User: The target is a nucleotidyltransferase domain-containing protein from Phaeodactylibacter, and the binder is a 79-residue minibinder.

Target sequence: MERVEFNGIPERVKAKVAEVDAEARVILFGSRARGDHKSDSDWDFLIITRQKVSPSIYNKIGALLYDIELDAEQIISYIIENEDTWHKYQESELYKYVKEEGIEVFVSKAA

Starting binder: MEEEVERGYREFREAQKSPNPRERLRAARKMYRLLLRVLKRVDRDSPFGRKALAYAKEVHGILQGTKQYALRELGLRSD

What is the site like?

Reply: It spans strands, loops and helices of the target. Acidic residues such as Asp42, Asp44, Glu69 and Glu73 lie among hydrophobic and aromatic ones, including Phe29, Ile75, Tyr78, Ile79 and Tyr97. The binder meets them with its second and third helices and its C-terminal loop. None of these binders has been made or assayed, so every structure and outcome here is a prediction.

User: In short, what is the expected effect of p.Arg77Tyr on binding?

Reply: It is expected to diminish binding. Arg77, in the binder's terminal loop, forms salt bridges with the target's Glu100 and Glu101 and rests against Tyr97. Tyrosine keeps the Tyr97 contact, reaches Phe29 and Gly30, and hydrogen-bonds to Asp44, but gives up the salt bridges. The neighbouring binder backbone also loses hydrogen bonds to the target's Arg34 and Ser31. The losses apparently outweigh the gains.

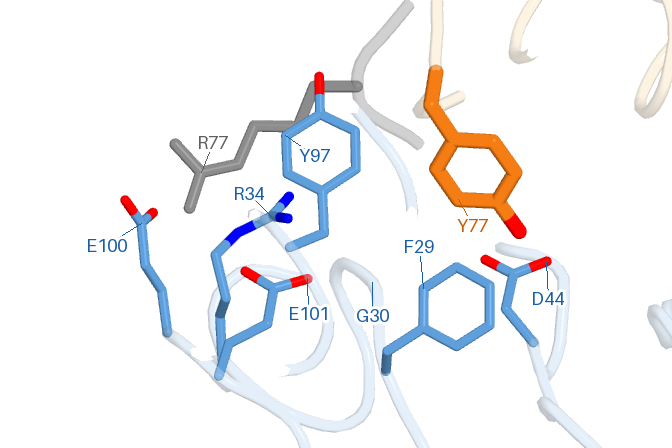
The edit p.Arg77Tyr, with the old side chain gray, the new one orange, and target residues including Asp44, Tyr97, Glu100 and Glu101 blue. Each close-up shows one of several predicted models, with close polar atoms joined by dashes; a bond that most other predictions lack is treated as absent in the text.

User: Weaker or stronger: the binder with p.Arg37Gln?

Reply: Neither, by prediction. Arginine and glutamine at this helix 2 position both only graze the target's Glu73, so there seems little to lose.

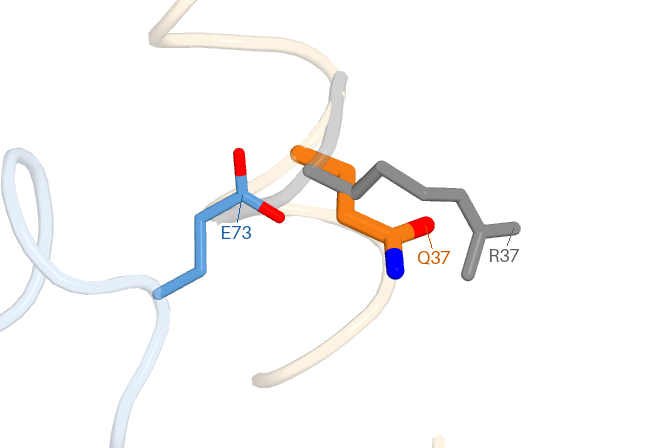
The edit p.Arg37Gln beside target Glu73.

User: Consider p.Arg77Ile. Does it raise, lower or preserve binding?

Reply: It lowers predicted binding. Isoleucine still touches the target's Tyr97 and removes a positive charge near its Arg34, but cannot pair with Glu100 or Glu101. Both uncharged replacements fare worse, suggesting that those salt bridges are worth the nearby repulsion.

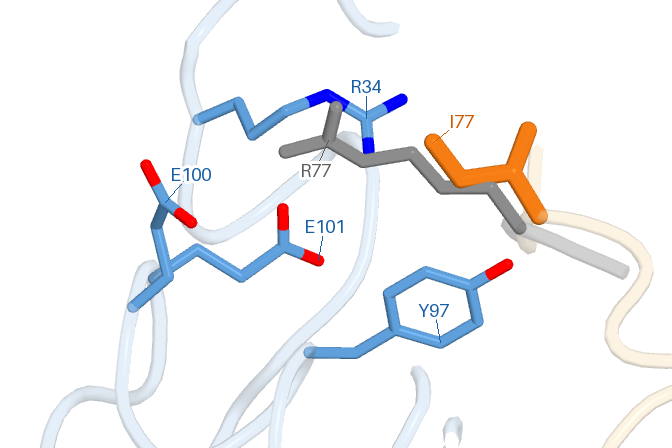
The edit p.Arg77Ile with target Arg34, Tyr97, Glu100 and Glu101.

User: If we introduce p.Leu39Arg, should we expect the binder to improve?

Reply: No, expect no meaningful change. Leu39 in binder helix 2 only brushes the target's Tyr66 and Leu70. Arginine adds a hydrogen bond to Tyr66, which may bring little because it replaces bonds to water.

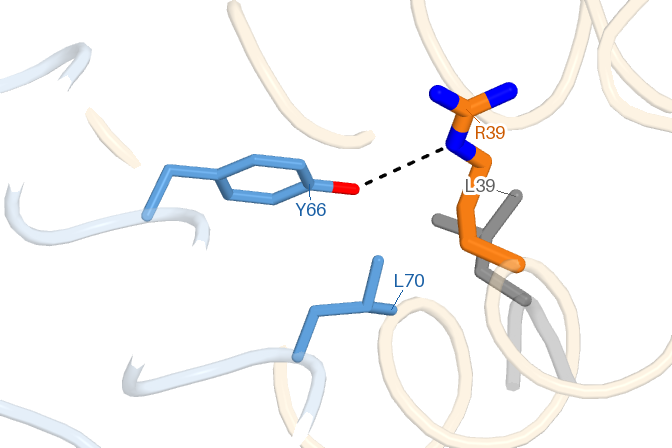
The edit p.Leu39Arg near target Tyr66 and Leu70.

User: Briefly, what should p.Ser78Pro do to binding?

Reply: It is expected to have essentially no effect. Proline in the binder's terminal loop gives up serine's hydrogen bond to the target's Asp44, keeps the backbone bond to Arg34, and settles against Phe29, Gly30 and Tyr97. Binder Arg72 also loses its bond to the backbone of target Ile80. This looks like an even trade of polar contacts for packing.

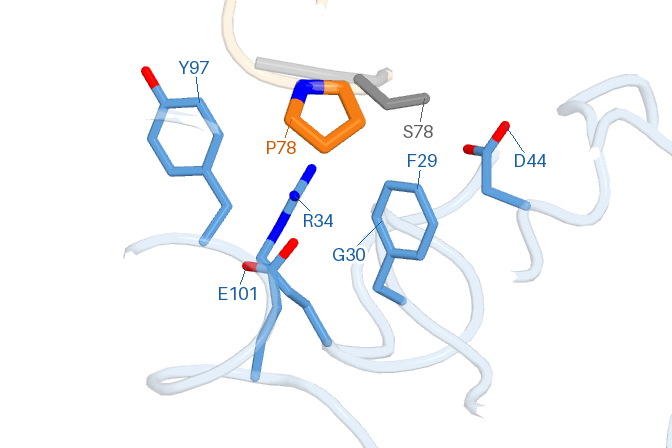
The edit p.Ser78Pro among target Phe29, Gly30, Arg34, Asp44 and Tyr97.

User: Is the candidate with p.Leu36Asn weaker or stronger?

Reply: Neither, as modelled. Leu36 in binder helix 2 lies against the target's Glu69, Leu70 and Glu73. Asparagine contacts Leu70 and Tyr66, hydrogen-bonding to the latter, so a hydrophobic side chain does not appear essential here.

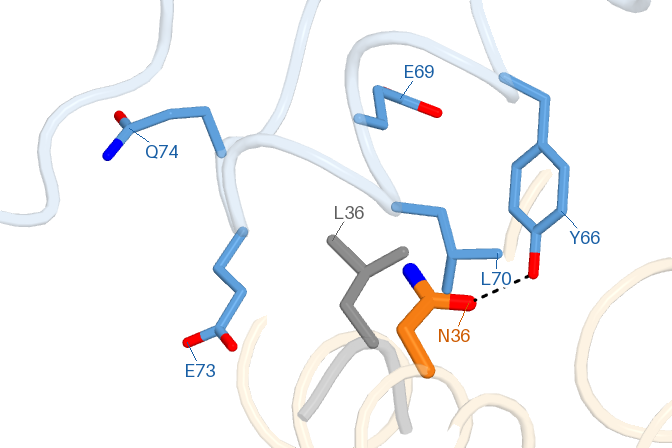
The edit p.Leu36Asn with target Tyr66, Glu69, Leu70 and Glu73.

User: Does p.Gln68Met raise, lower or preserve binding?

Reply: It preserves predicted binding. Gln68 in binder helix 3 skims the target's Tyr58, Tyr78 and Ile79, whereas methionine makes fuller contact with Tyr58. Methionine generally suits aromatic neighbours, but binder Arg72 loses its bond to the backbone of target Ile80, perhaps offsetting any gain.

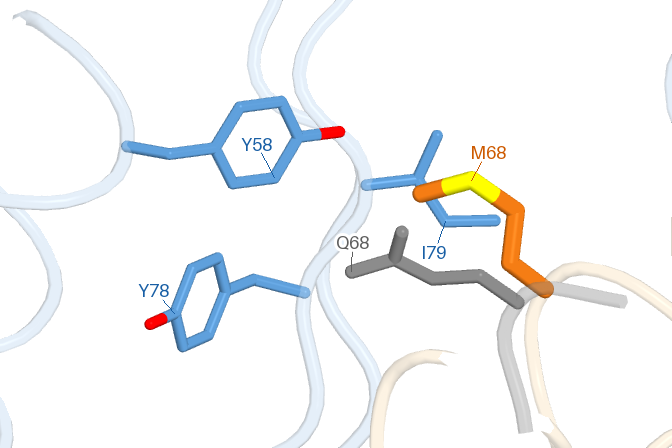
The edit p.Gln68Met near target Tyr58, Tyr78 and Ile79.

User: Should we expect an improvement from p.Lys40Arg?

Reply: No, expect about the same binding. Either residue in binder helix 2 forms a salt bridge with the target's Glu73, while a hydrogen bond moves from the backbone of Asp71 to that of Leu70. The two positive side chains seem interchangeable.

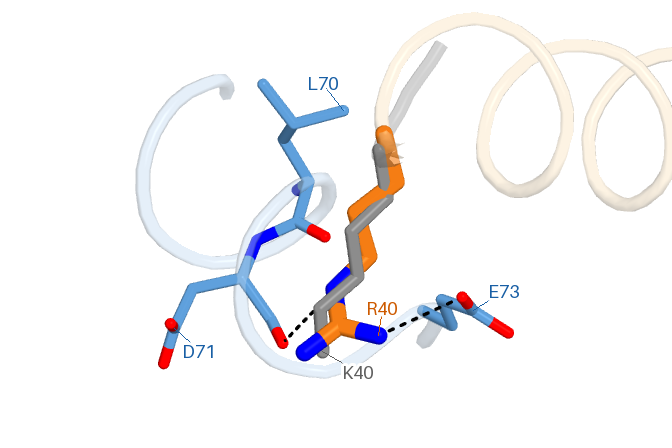
The edit p.Lys40Arg with target Leu70, Asp71 and Glu73.

User: What is the expected effect of p.Arg29Gln?

Reply: It is expected to enhance binding, and this candidate replaces the starting binder as the best design so far. Arg29 in binder helix 2 forms a salt bridge with the target's Asp42 and touches Ile75. Glutamine keeps the Ile75 contact and both hydrogen-bonds to Asp42 and fits against it. Since binder Lys67 already pairs with that aspartate, a shorter, neutral partner may suit it better than another charge. The edit is carried forward.

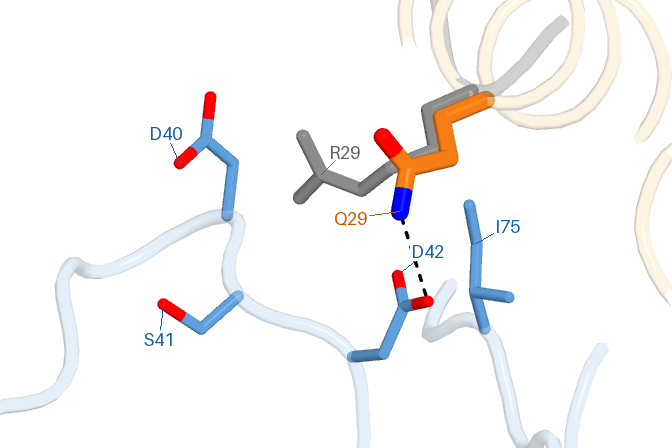
The edit p.Arg29Gln with target Asp40, Ser41, Asp42 and Ile75.

User: Weaker or stronger: that design with p.Arg37Tyr added?

Reply: Neither, according to the prediction. Like arginine, the aromatic ring on binder helix 2 hardly reaches the target's Glu73, so its bulk finds no new partner.

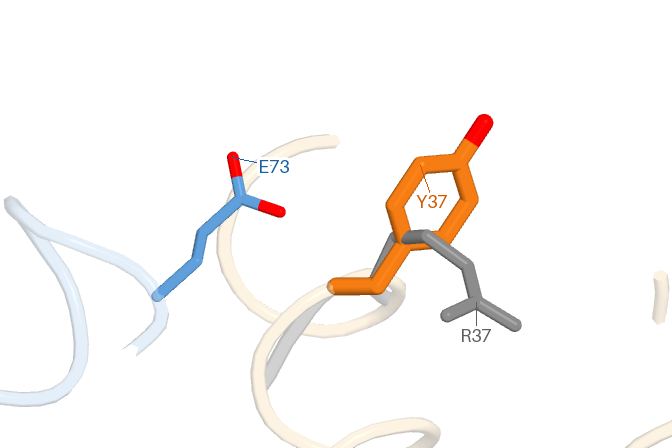
The edit p.Arg37Tyr beside target Glu73.

User: Consider p.Leu76Val. Is binding raised, lowered or preserved?

Reply: It is predicted to be preserved. Both side chains in the binder's terminal loop make only glancing contact with the target's Tyr97, so shortening the residue probably removes little.

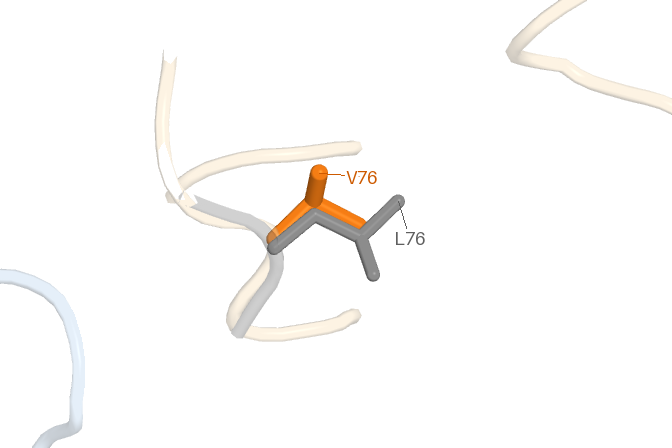
The edit p.Leu76Val, with no target residue close enough to be drawn.

User: If we introduce p.Arg33Lys, should the binder improve?

Reply: No, no real change is expected. Arg33 in binder helix 2 hydrogen-bonds to the backbone of the target's Asp40 and leans on Ile75. Lysine leaves Asp40 and lies along Glu73, Gln74 and Ile75, which apparently serves as well.

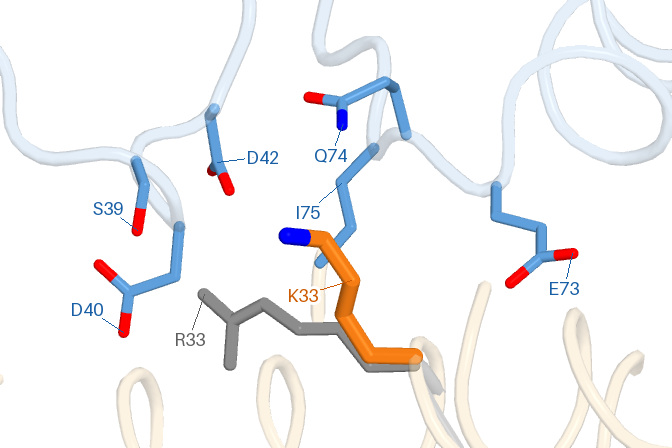
The edit p.Arg33Lys with target Asp40, Glu73, Gln74 and Ile75.

User: How should p.Gln64Leu affect binding?

Reply: No appreciable effect is expected. Gln64 in binder helix 3 touches the target's Tyr78 and hydrogen-bonds to its backbone. Leucine loses that bond but sits against Ser77 and Tyr78. Binder Gln68 meanwhile gains bonds to target Tyr58 and the Tyr78 backbone, which may compensate.

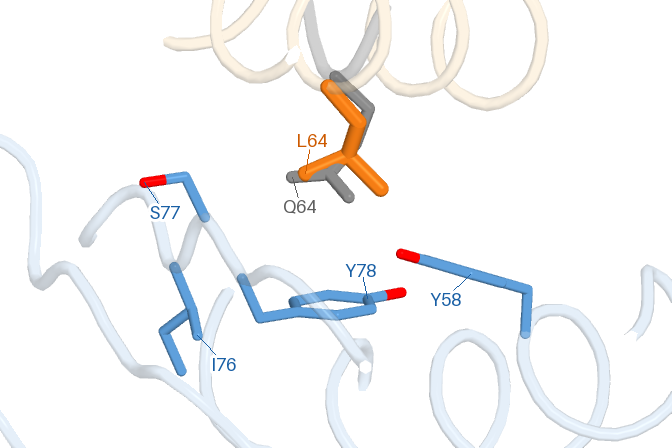
The edit p.Gln64Leu with target Tyr58, Ile76, Ser77 and Tyr78.

User: Is the binder weaker or stronger with p.Gly75Lys?

Reply: Far weaker, by prediction. Gly75, in the loop after binder helix 3, makes a backbone hydrogen bond to the target's Tyr97. Lysine loses it, contacts the target's Tyr89 and Leu94, and takes over the salt bridge to Glu81 from binder Arg72. Binder Arg77 also loses contact with target Arg34. Glycine allows tight fits and unusual backbone angles, so a long side chain may force the loop into a poorer arrangement.

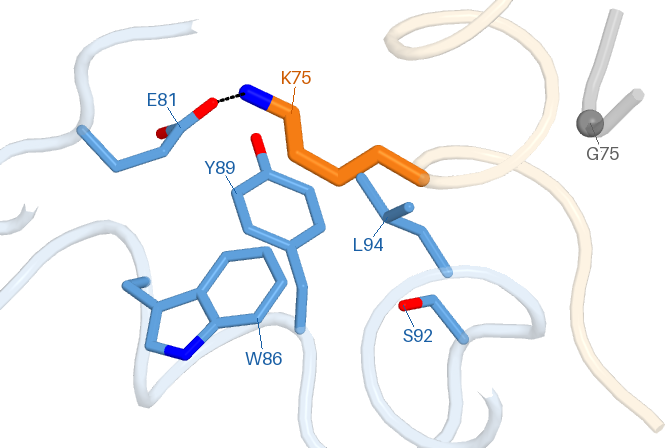
The edit p.Gly75Lys, with the old binder laid onto the new pose, near target Glu81, Tyr89 and Leu94.

User: Does p.Arg72Leu raise, lower or preserve binding?

Reply: It preserves modelled binding. This position in binder helix 3 exchanges a salt bridge with the target's Glu81 for hydrophobic contact with Ile79 and Leu94. Binder Gly75 also loses its bond to target Tyr97. Both losses occur with p.Gly75Lys too, so they alone probably do not explain that large decline.

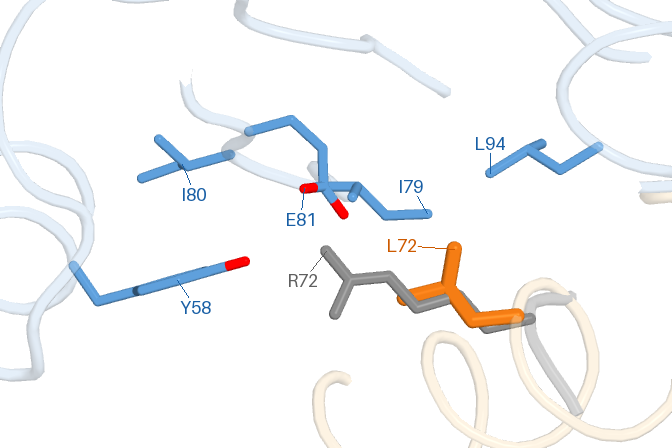
The edit p.Arg72Leu with target Ile79, Glu81 and Leu94.

User: Should we expect p.Arg37Lys to improve the binder?

Reply: No, expect much the same binding. Lysine keeps the charge but remains at the fringe of the target's Glu73. With glutamine and tyrosine also making no difference, this position in binder helix 2 looks peripheral.

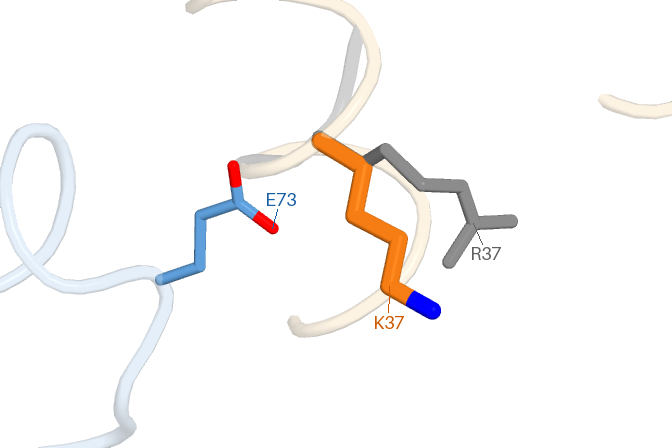
The edit p.Arg37Lys beside target Glu73.

User: What effect on binding is expected from p.His60Tyr?

Reply: Essentially none is expected. His60 in binder helix 3 scarcely meets the target's Glu69 and Tyr78. Tyrosine rests against Tyr78 and hydrogen-bonds to the backbone of Ile76. The contacts do not explain why this closer fit brings no benefit.

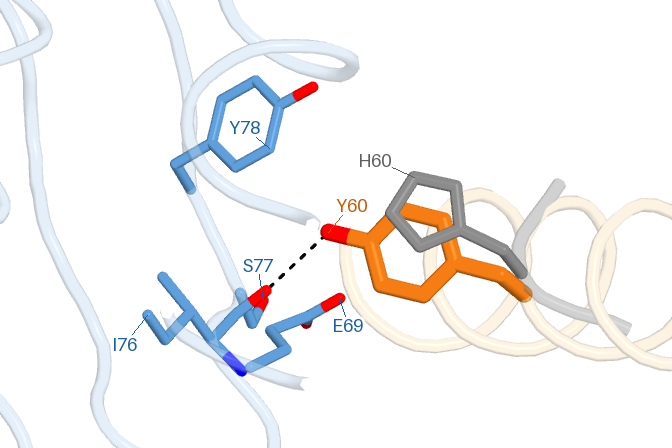
The edit p.His60Tyr with target Glu69, Ile76, Ser77 and Tyr78.

User: Weaker or stronger: the candidate with p.His60Lys?

Reply: Stronger, by prediction, and it becomes the best design so far. In place of histidine's marginal contacts, lysine forms a salt bridge with the target's Glu69 and a hydrogen bond to the Ile76 backbone. Tyrosine makes that hydrogen bond too, so the charge pair is the likelier source of the gain. New contacts from binder Gln68 to target Tyr78 and Ile79, and from binder Leu36 to target Glu73, may contribute.

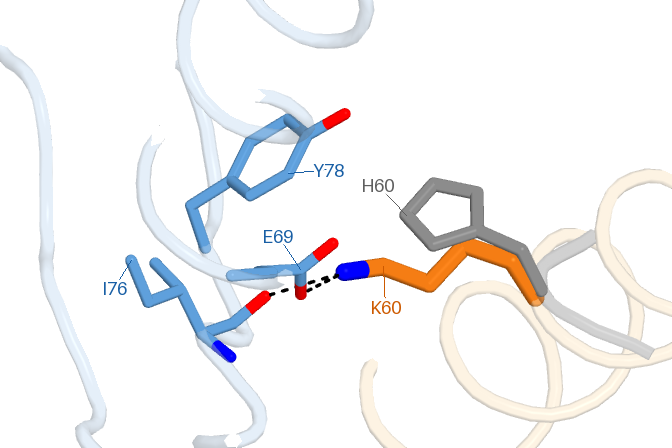
The edit p.His60Lys with target Glu69, Ile76 and Tyr78.

User: Consider adding p.Leu76Glu. Does it raise, lower or preserve binding?

Reply: It preserves predicted binding. Glutamate in the binder's terminal loop, like leucine, only skirts the target's Tyr97, and binder Leu36 picks up a contact with target Tyr66. The negative charge is probably tolerated because it sits apart from the acidic surface.

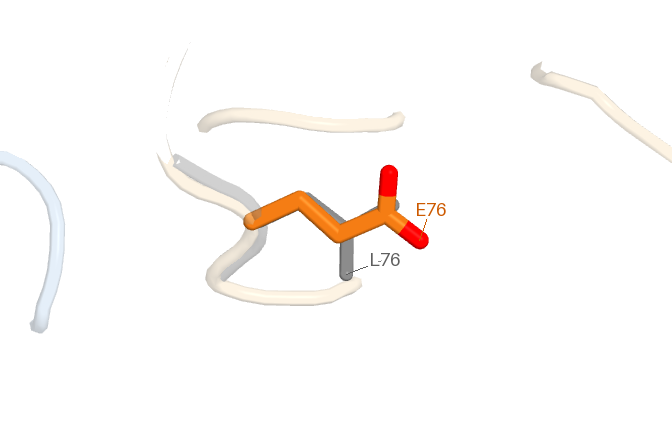
The edit p.Leu76Glu, with no target residue near enough to be shown.

User: Which design is best overall?

Reply: The one carrying p.Arg29Gln + p.His60Lys. It is predicted to bind far better than the starting binder, and its interface is modelled with confidence.

Final binder: MEEEVERGYREFREAQKSPNPRERLRAAQKMYRLLLRVLKRVDRDSPFGRKALAYAKEVKGILQGTKQYALRELGLRSD

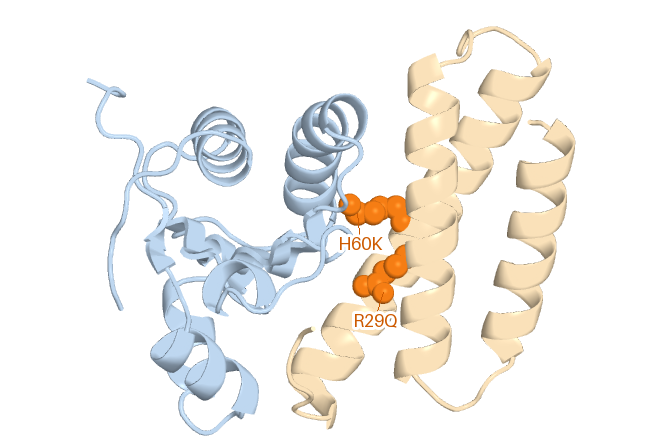
The whole final complex, with the target pale blue, the binder pale orange and the side chains of p.Arg29Gln + p.His60Lys as orange spheres.

User: What does this target want from a binder?

Reply: The predictions favor positive side chains that reach particular acids. Binder Lys60 pairs with target Glu69, Lys40 and Arg41 with target Glu73, Lys67 with target Asp42 and Asp44, and Arg77 with target Glu101. The evidence for charge is best at binder positions 60 and 77, while position 40 accepts lysine or arginine. More charge is not always favored: at position 29, neutral glutamine does better than arginine.

Between these pairs, binder Gln29, Tyr32, Arg33 and Leu63 cover the target's Ile75, and binder Leu71 covers its Phe29 and Ile79. The roles of binder Tyr32, Arg41, Leu63, Lys67 and Leu71 rest on modelled contacts alone, since no edit probes them. Binder positions 33, 36, 64, 68, 72 and 78 tolerate swaps that trade one contact for another, and the edits at peripheral positions 37, 39 and 76 change little.

The predictions argue against a hydrophobic or aromatic replacement for binder Arg77 and, most strongly, against lysine in place of Gly75. They favor a binder with glutamine at 29, lysine at 60, glycine at 75 and arginine at 77.